Q: The target is mitochondrial palmitoyl-protein thioesterase ABHD10 from Ciona: MNGLKYLRRPEKPSLAYIKTEGKSQPGIMFLPGFMSTMNGQKALALEQFSKKSGCSYVRFDYSGTAESTSEGYIYKIKDWVHDGIDVFNELTTGPQVLVGSSMGAFIMLHIAKRFPERVLGMVGIAPSFSFLQYMHNVQRIYNDDTASSREGFGESTRSM

The starting nanobody is: EVQLVESGGGVVQPGGSLRLSCAASGSVSSNNVMAWYRQAPGKQRELVALIFSDGSTNSADSVKGRFTISRVNAKDTVYLQMNSLRPEDTALYYCYMINFRGPYFQAYWGQGTLVTVSS

Structure prediction before any mutation:
């Protein structure tokens, strides 16, 4: 409950987030892995780091996951990329370092491609389990030559 | 619609064991992910363990070696075996499911079952 806020978006699900204010640049944005949450160990460790460094930090849950879940709502896995872009646009200012875990590393790359002047650095954290196969399937879903969203992330039945 | 019903919570001494169950009913797809989350007093909700429909699992570092998630697909039921319980495991434990249908999914929370670890 402490610090929990919601990014409200026109015609899109709200996204739960927690933001740490700071004046030092660059800021940090964490992108969780599949089924992980903004309250995972990596996300909380980065929050402690940002407080010591005095930089801004944002962590969030993708639509349809954890605190960003609304009952009855029908979600698209492809929209997680848009969720990351919306958090970056609406909740961060100035230069950022992106830190993506697992699936979050894939989404991080999409953000960096769209906002190259604002993304000063990227850190990818891979898990020890079937991450490579998961990322292969996500890449197929999000790239035109593999799936351009016609199959959807959840339809592949390839889950981590 | 899917409904999730947890059971198995209770009071246990440190070092003890409990087994939580969560039964899913309704329009459960064959492609889903079931999980246990927990929320300790004064803390935010965190993932404990998850299990995919193919049986593969992942657990939070804080519970690895002590908690085991398993499922019986024919019953659409997930279990959390909790061993070597500690006072910091005291929390409301929630069942959670993502139910996939093509490129779409819906997500569901259970009502929670309380686990108290105290002497």
């Amino acid at each position: 409950m402490n610090g929990l806020k919601y990014l409200r978006r026109p015609e899109k699900p709200s996204l739960a987030y927690i933001k740490t204010e700071g004046k030092s640049q660059p800021g940090i944005m964490f992108l969780p892995g599949f089924m992980s949450t903004m309250n995972g160990q990596k996300a909380l460790a980065l929050e402690q780091f940002s407080k010591k460094s005095g930089c801004s930090y944002v962590r969030f849950d993708y639509s349809g996951t954890a605190e960003s879940t609304s009952e009855g709502y029908i979600y698209k896995i492809k929209d997680w990329v848009h969720d990351g872009i919306d958090v970056f646009n609406e909740l961060t200012t100035g230069p950022q370092v992106l830190v993506g875990s697992s699936m979050g590393a894939f989404i991080m790359l999409h953000i960096a491609k769209r906002f190259p002047e604002r993304v000063l650095g990227m850190v990818g954290i891979a898990p020890s389990f079937s991450f490579l196969q998961y990322m292969h399937n996500v890449q197929r879903i999000y790239n035109d030559d593999t799936a351009s969203s016609r199959e959807g992330f959840g339809e592949s039945t390839r889950s981590m | 619609e899917v409904q999730l019903v947890e059971s198995g919570g209770g009071v246990v001494q440190p070092g003890g064991s409990l087994r939580l169950s969560c039964a899913a009913s309704g329009s459960v797809s064959s492609n889903n992910v079931m999980a246990w989350y927990r929320q300790a007093p004064g803390k935010q909700r965190e993932l404990v363990a998850l299990i995919f429909s193919d049986g593969s699992t992942n657990s939070a570092d804080s519970v690895k070696g002590r908690f085991t998630i398993s499922r019986v697909n024919a019953k659409d039921t997930v279990y959390l075996q909790m061993n070597s319980l500690r006072p910091e495991d005291t929390a409301l434990y929630y069942c959670y499911m993502i139910n996939f249908r093509g490129p779409y999914f819906q997500a569901y929370w259970g009502q929670g079952t309380l686990v108290t670890v105290s002497s």

Where do they meet?

A: The site is mostly loops. Target F34 and M35 lie against binder V33 and its neighbors, while target I74 to W80 receive CDR3. Binder framework residue R45 forms a salt bridge with target E67. Numbering is sequential along each chain. All structures and binding effects here come from calculation rather than experiment.

Q: What does L50K do?

A: Its predicted effect is positive, and it enters the working design. In CDR2, lysine keeps leucine's contact with target M35 and adds a hydrogen bond to the backbone of target F34. A long carbon chain with a polar tip seems to serve both roles.

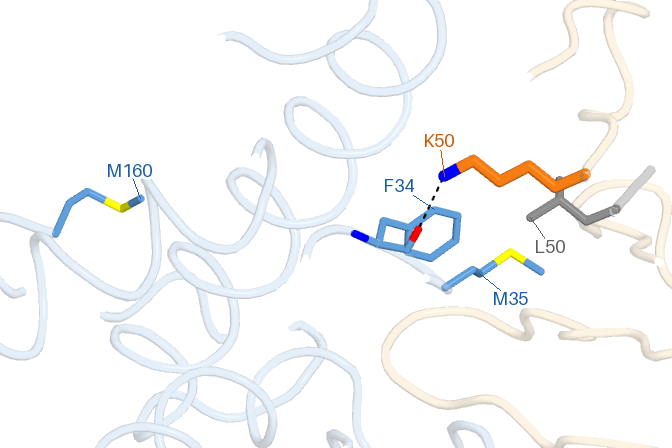
L50K beside target F34 and M35, with the old side chain gray, the new one orange and target residues blue. These views use one predicted model apiece and draw its polar contacts as dashes; the text counts only contacts that most of the models share.

Q: What about adding F52H/G102L?

A: The calculation disfavors the pair, so it is dropped. Binder F52 rests against target F34, S130 and Y134, whereas the more polar histidine finds no stable partner. In CDR3, position 102 only grazes target I77 either way.

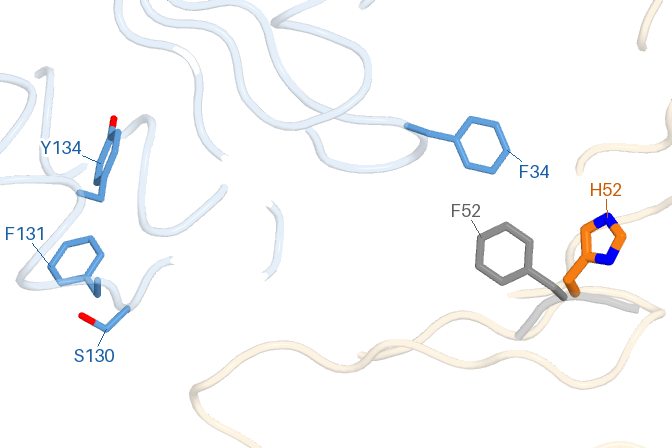
F52H near target F34, S130 and Y134.

Q: And Y104L/F105Y, in CDR3?

A: The modelled interaction gets much weaker. Leucine retains tyrosine's contacts with target I74 and K76. Binder Y105 gains hydrogen bonds to target W80 and the S63 backbone but loses contact with G64. Its hydroxyl may fit poorly, though neither mutation is isolated.

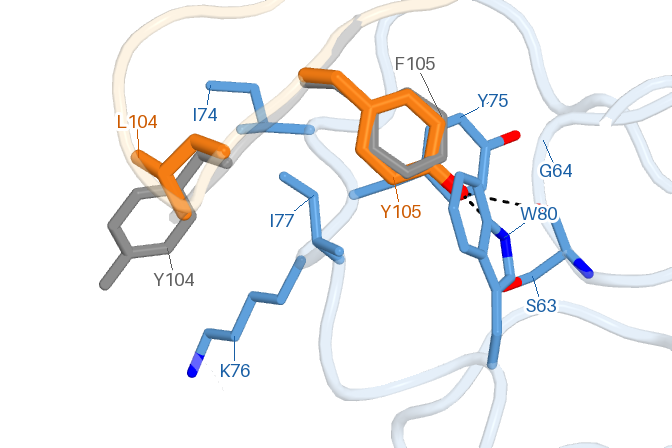
Y104L/F105Y among target S63, G64, I74, K76 and W80.

Q: How does F52V/G102I fare?

A: It is expected to hurt. Valine loses the ring's contacts with target F34, S130 and Y134, probably for lack of reach. Isoleucine, like glycine, merely brushes target I77.

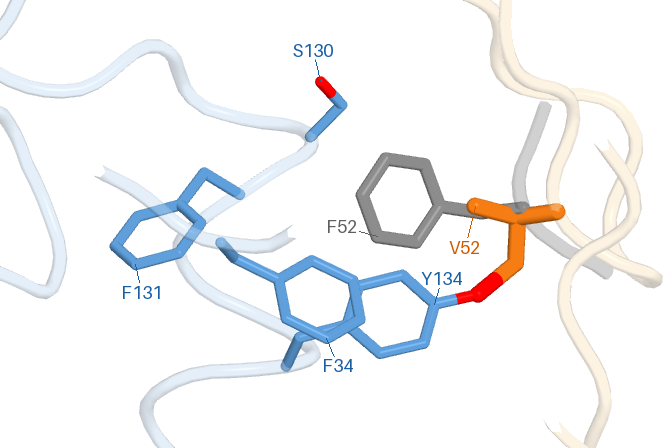
F52V with target F34, S130 and Y134.

Q: What happens with P103Y?

A: The predicted effect is negative, so proline stays. This CDR3 position keeps its backbone hydrogen bond with target I77, and tyrosine also touches target D144. These contacts do not explain the decline.

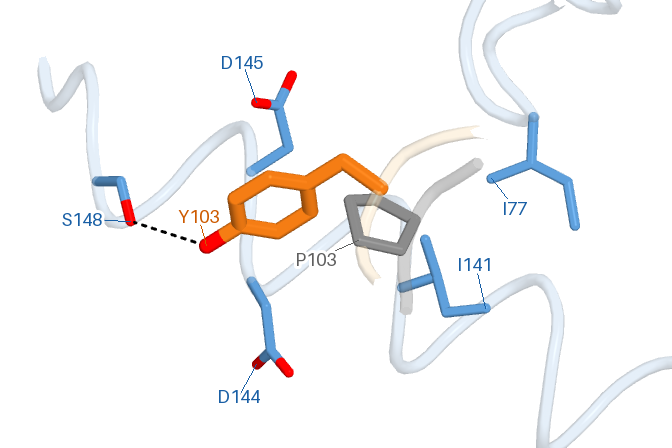
P103Y near target I77 and D144.

Q: And F52Y?

A: The calculation favors it, and it joins L50K in the working design. The ring still lies against target F34 and Y134, though no longer S130. Elsewhere, binder N31 reaches target V138, and the binder Q44 backbone hydrogen-bonds to target N39, so the benefit may be indirect.

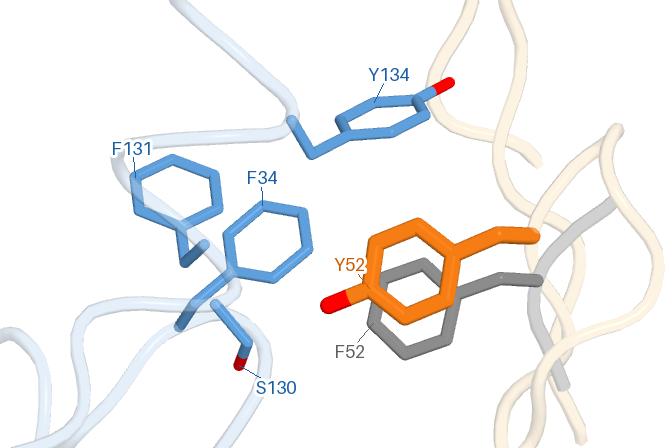
F52Y beside target F34, S130 and Y134.

Q: What does Y52E/F100W do?

A: It is expected to hurt badly. Glutamate loses target Y134 and hardly reaches F34, plausibly because a short, charged side chain suits aromatic surfaces poorly. In CDR3, tryptophan keeps target F34 and I77 but gives up Y134 and M135. Either mutation could be responsible.

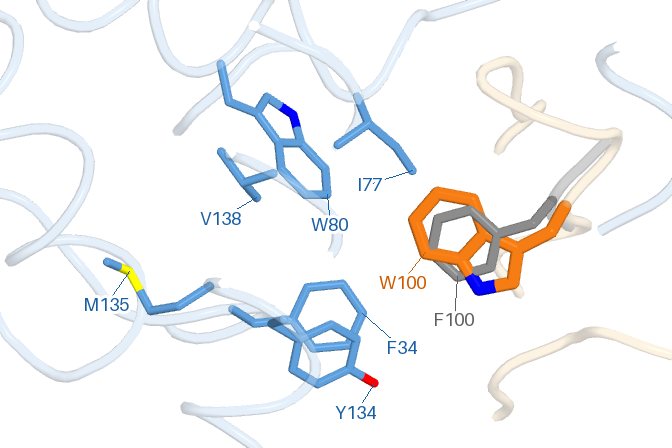
F100W among target F34, I77, Y134 and M135.

Q: How about Q106G?

A: The modelled interaction gets weaker. This CDR3 glutamine leans on target I74, while glycine only skims target Y73 and F153. Binder A107 picks up target Y75, but several other contacts disappear, perhaps because glycine loosens the loop.

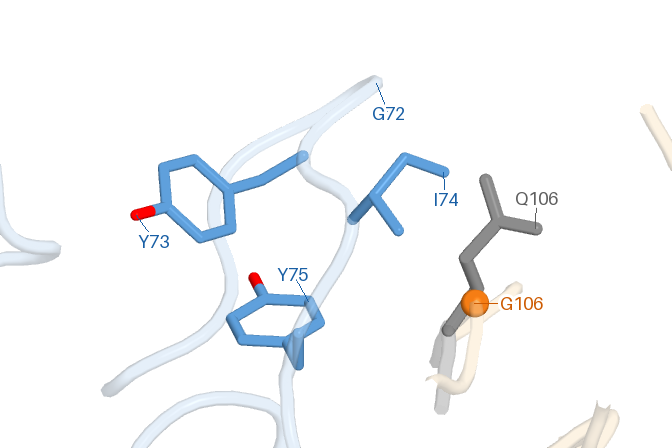
Q106G near target Y73, I74 and Y75.

Q: And Y52W/F105T?

A: The calculation strongly disfavors it. Beforehand, binder Y52 meets target F34 and Y134, and binder F105 nestles among target G64, Y75, K76, I77 and W80. The variant cannot be placed reliably on the target, so its contacts offer no explanation.

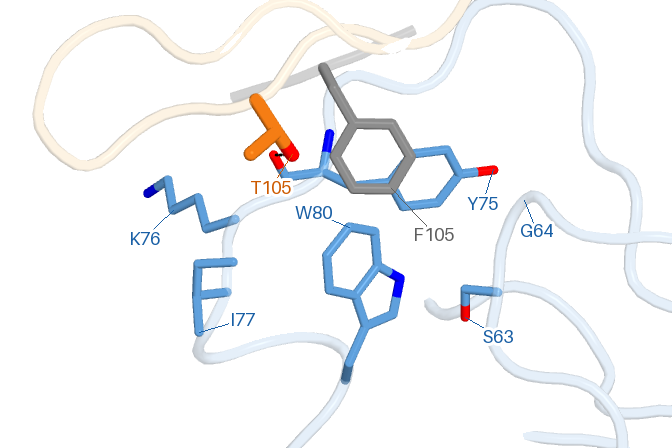
F105T with target G64, Y75, I77 and W80.

Q: What comes of P103I/Y104V?

A: The predicted effect is strongly negative. Position 103 keeps its backbone bond with target I77 and trades target Y142 for I141. Binder Y104 spans target I74, K76 and F153, but valine reaches only I74. Lost coverage or two adjacent branched side chains straining the loop could account for it.

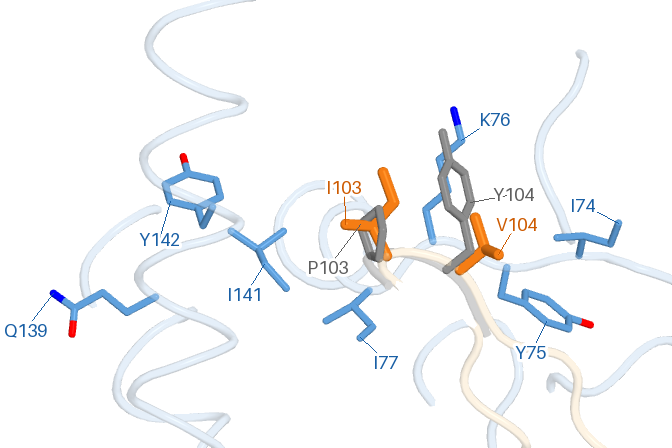
P103I/Y104V near target I74, K76, I77, I141 and Y142.

Q: What about M34K/K50L?

A: This step makes the modelled interaction far weaker. Returning to leucine removes the hydrogen bond to the target F34 backbone. Binder position 34, in CDR1, has no lasting target contact either way. It usually points into a nanobody's core, so a charge there may also disturb the fold.

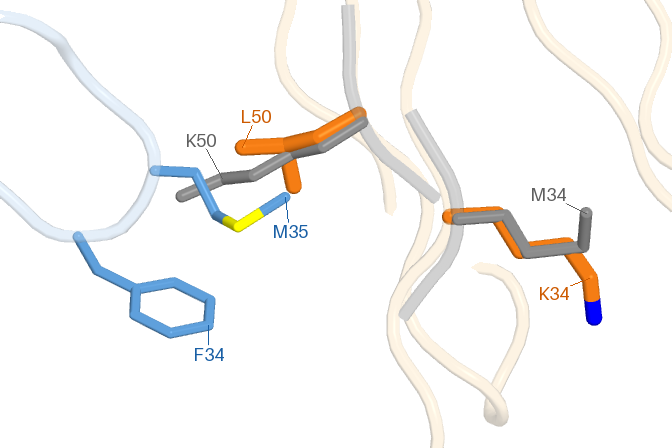
M34K/K50L with target F34 and M35.

Q: And S56R, in CDR2?

A: The predicted effect is about neutral, so serine stays. Serine has no consistent partner, whereas arginine hydrogen-bonds to target S130 and lies against Y134. The cost of ordering and dehydrating arginine may offset those gains.

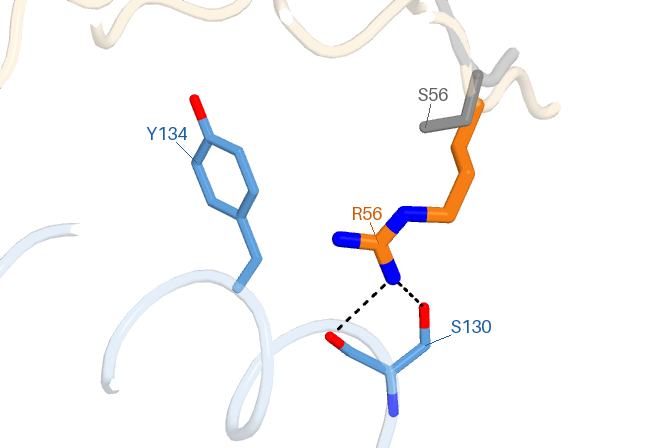
S56R beside target S130 and Y134.

Q: What does Y52K do?

A: It is disfavored by the calculation. Lysine loses target Y134 and only grazes F34, and binder V33 also parts from target Y134. This single mutation supports the inference that the patch prefers a flat ring to a flexible, charged chain.

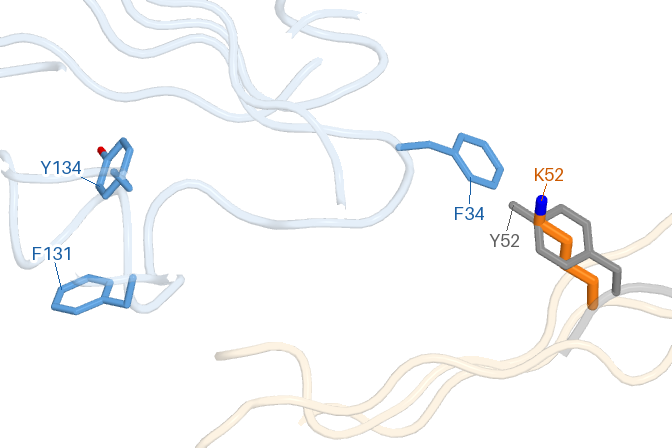
Y52K near target F34 and Y134.

Q: How does I98V fare?

A: It is expected to hurt greatly. This CDR3 isoleucine touches target F34, M35 and W80, while valine, one carbon shorter, keeps only M35. That extra reach appears to connect the two main parts of the site.

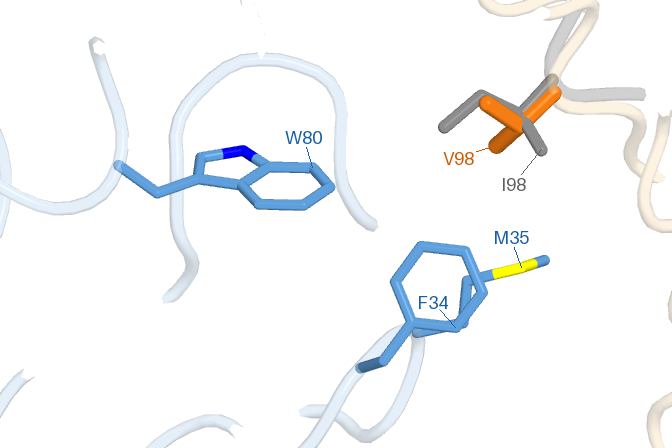
I98V among target F34, M35 and W80.

Q: And P103Y/A107V?

A: The modelled interaction gets stronger, and both mutations enter the working design. Tyrosine keeps the backbone bond with target I77 but loses Y142. Valine extends alanine's contact with target G64 to Y75, and binder R45 gains a hydrogen bond to the target A66 backbone. P103Y alone is disfavored in the earlier design without F52Y, so the gain could reflect valine, the pairing or the changed background.

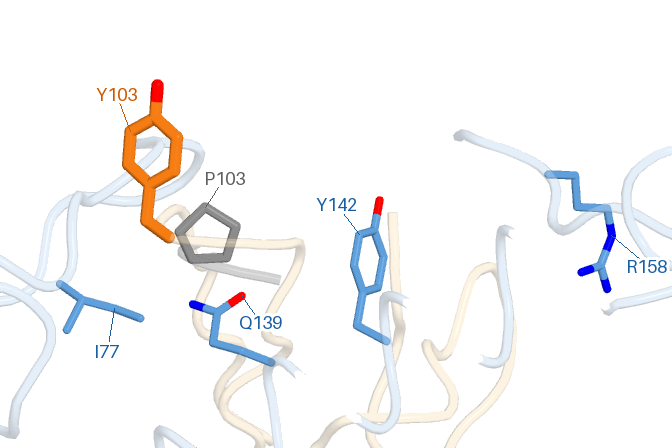
P103Y near target I77 and Y142.

Q: What happens with V33F, in CDR1?

A: The calculation disfavors it heavily. Phenylalanine keeps valine's contacts with target F34 and M35 but loses Y134. Binder Q44 and R45 also lose hydrogen bonds, suggesting that the bulky ring shifts the whole nanobody.

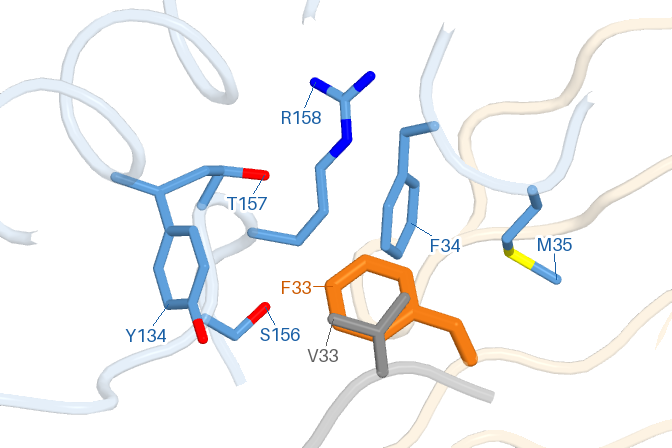
V33F beside target F34, M35 and Y134.

Q: Which design comes out best overall?

A: The one carrying L50K/F52Y/P103Y/A107V, which the calculation favors far above the start and models with a confident interface: EVQLVESGGGVVQPGGSLRLSCAASGSVSSNNVMAWYRQAPGKQRELVAKIYSDGSTNSADSVKGRFTISRVNAKDTVYLQMNSLRPEDTALYYCYMINFRGYYFQVYWGQGTLVTVSS

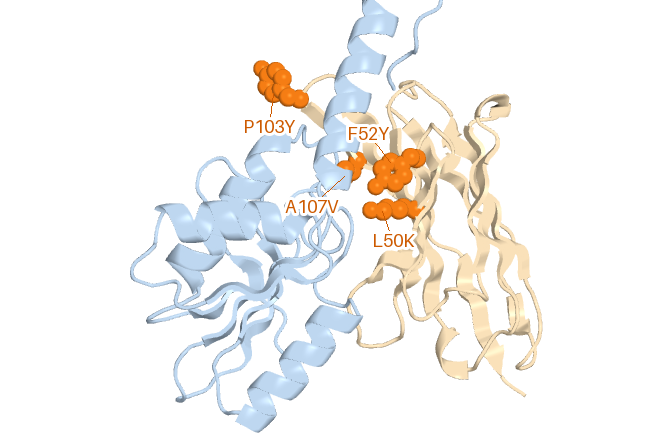
The final complex, with the target pale blue, the binder pale orange and side chains that differ from the start as orange spheres.

Q: What does this target want from a binder?

A: The predictions favor a closely fitted, largely nonpolar surface around target F34, M35 and Y134. On the binder, that means compact valine at 33, tyrosine at 52, isoleucine at 98, and lysine at 50 to reach the target backbone.

Along target I74 to W80, the favored CDR3 carries aromatic F100, Y104 and F105, backbone hydrogen bonds from 103 and 105, and side-chain contacts from Q106 and V107. Binder Y96 and framework residues Y37, Q44, R45 and W109 extend the interface.

The predictions argue against a bulky ring at binder position 33, charge at 52, and shortening 98 or 106. Every replacement of binder F100, Y104 or F105 is strongly disfavored, though each comes paired with another mutation. New hydrogen bonds alone, as with S56R, do not ensure stronger predicted binding.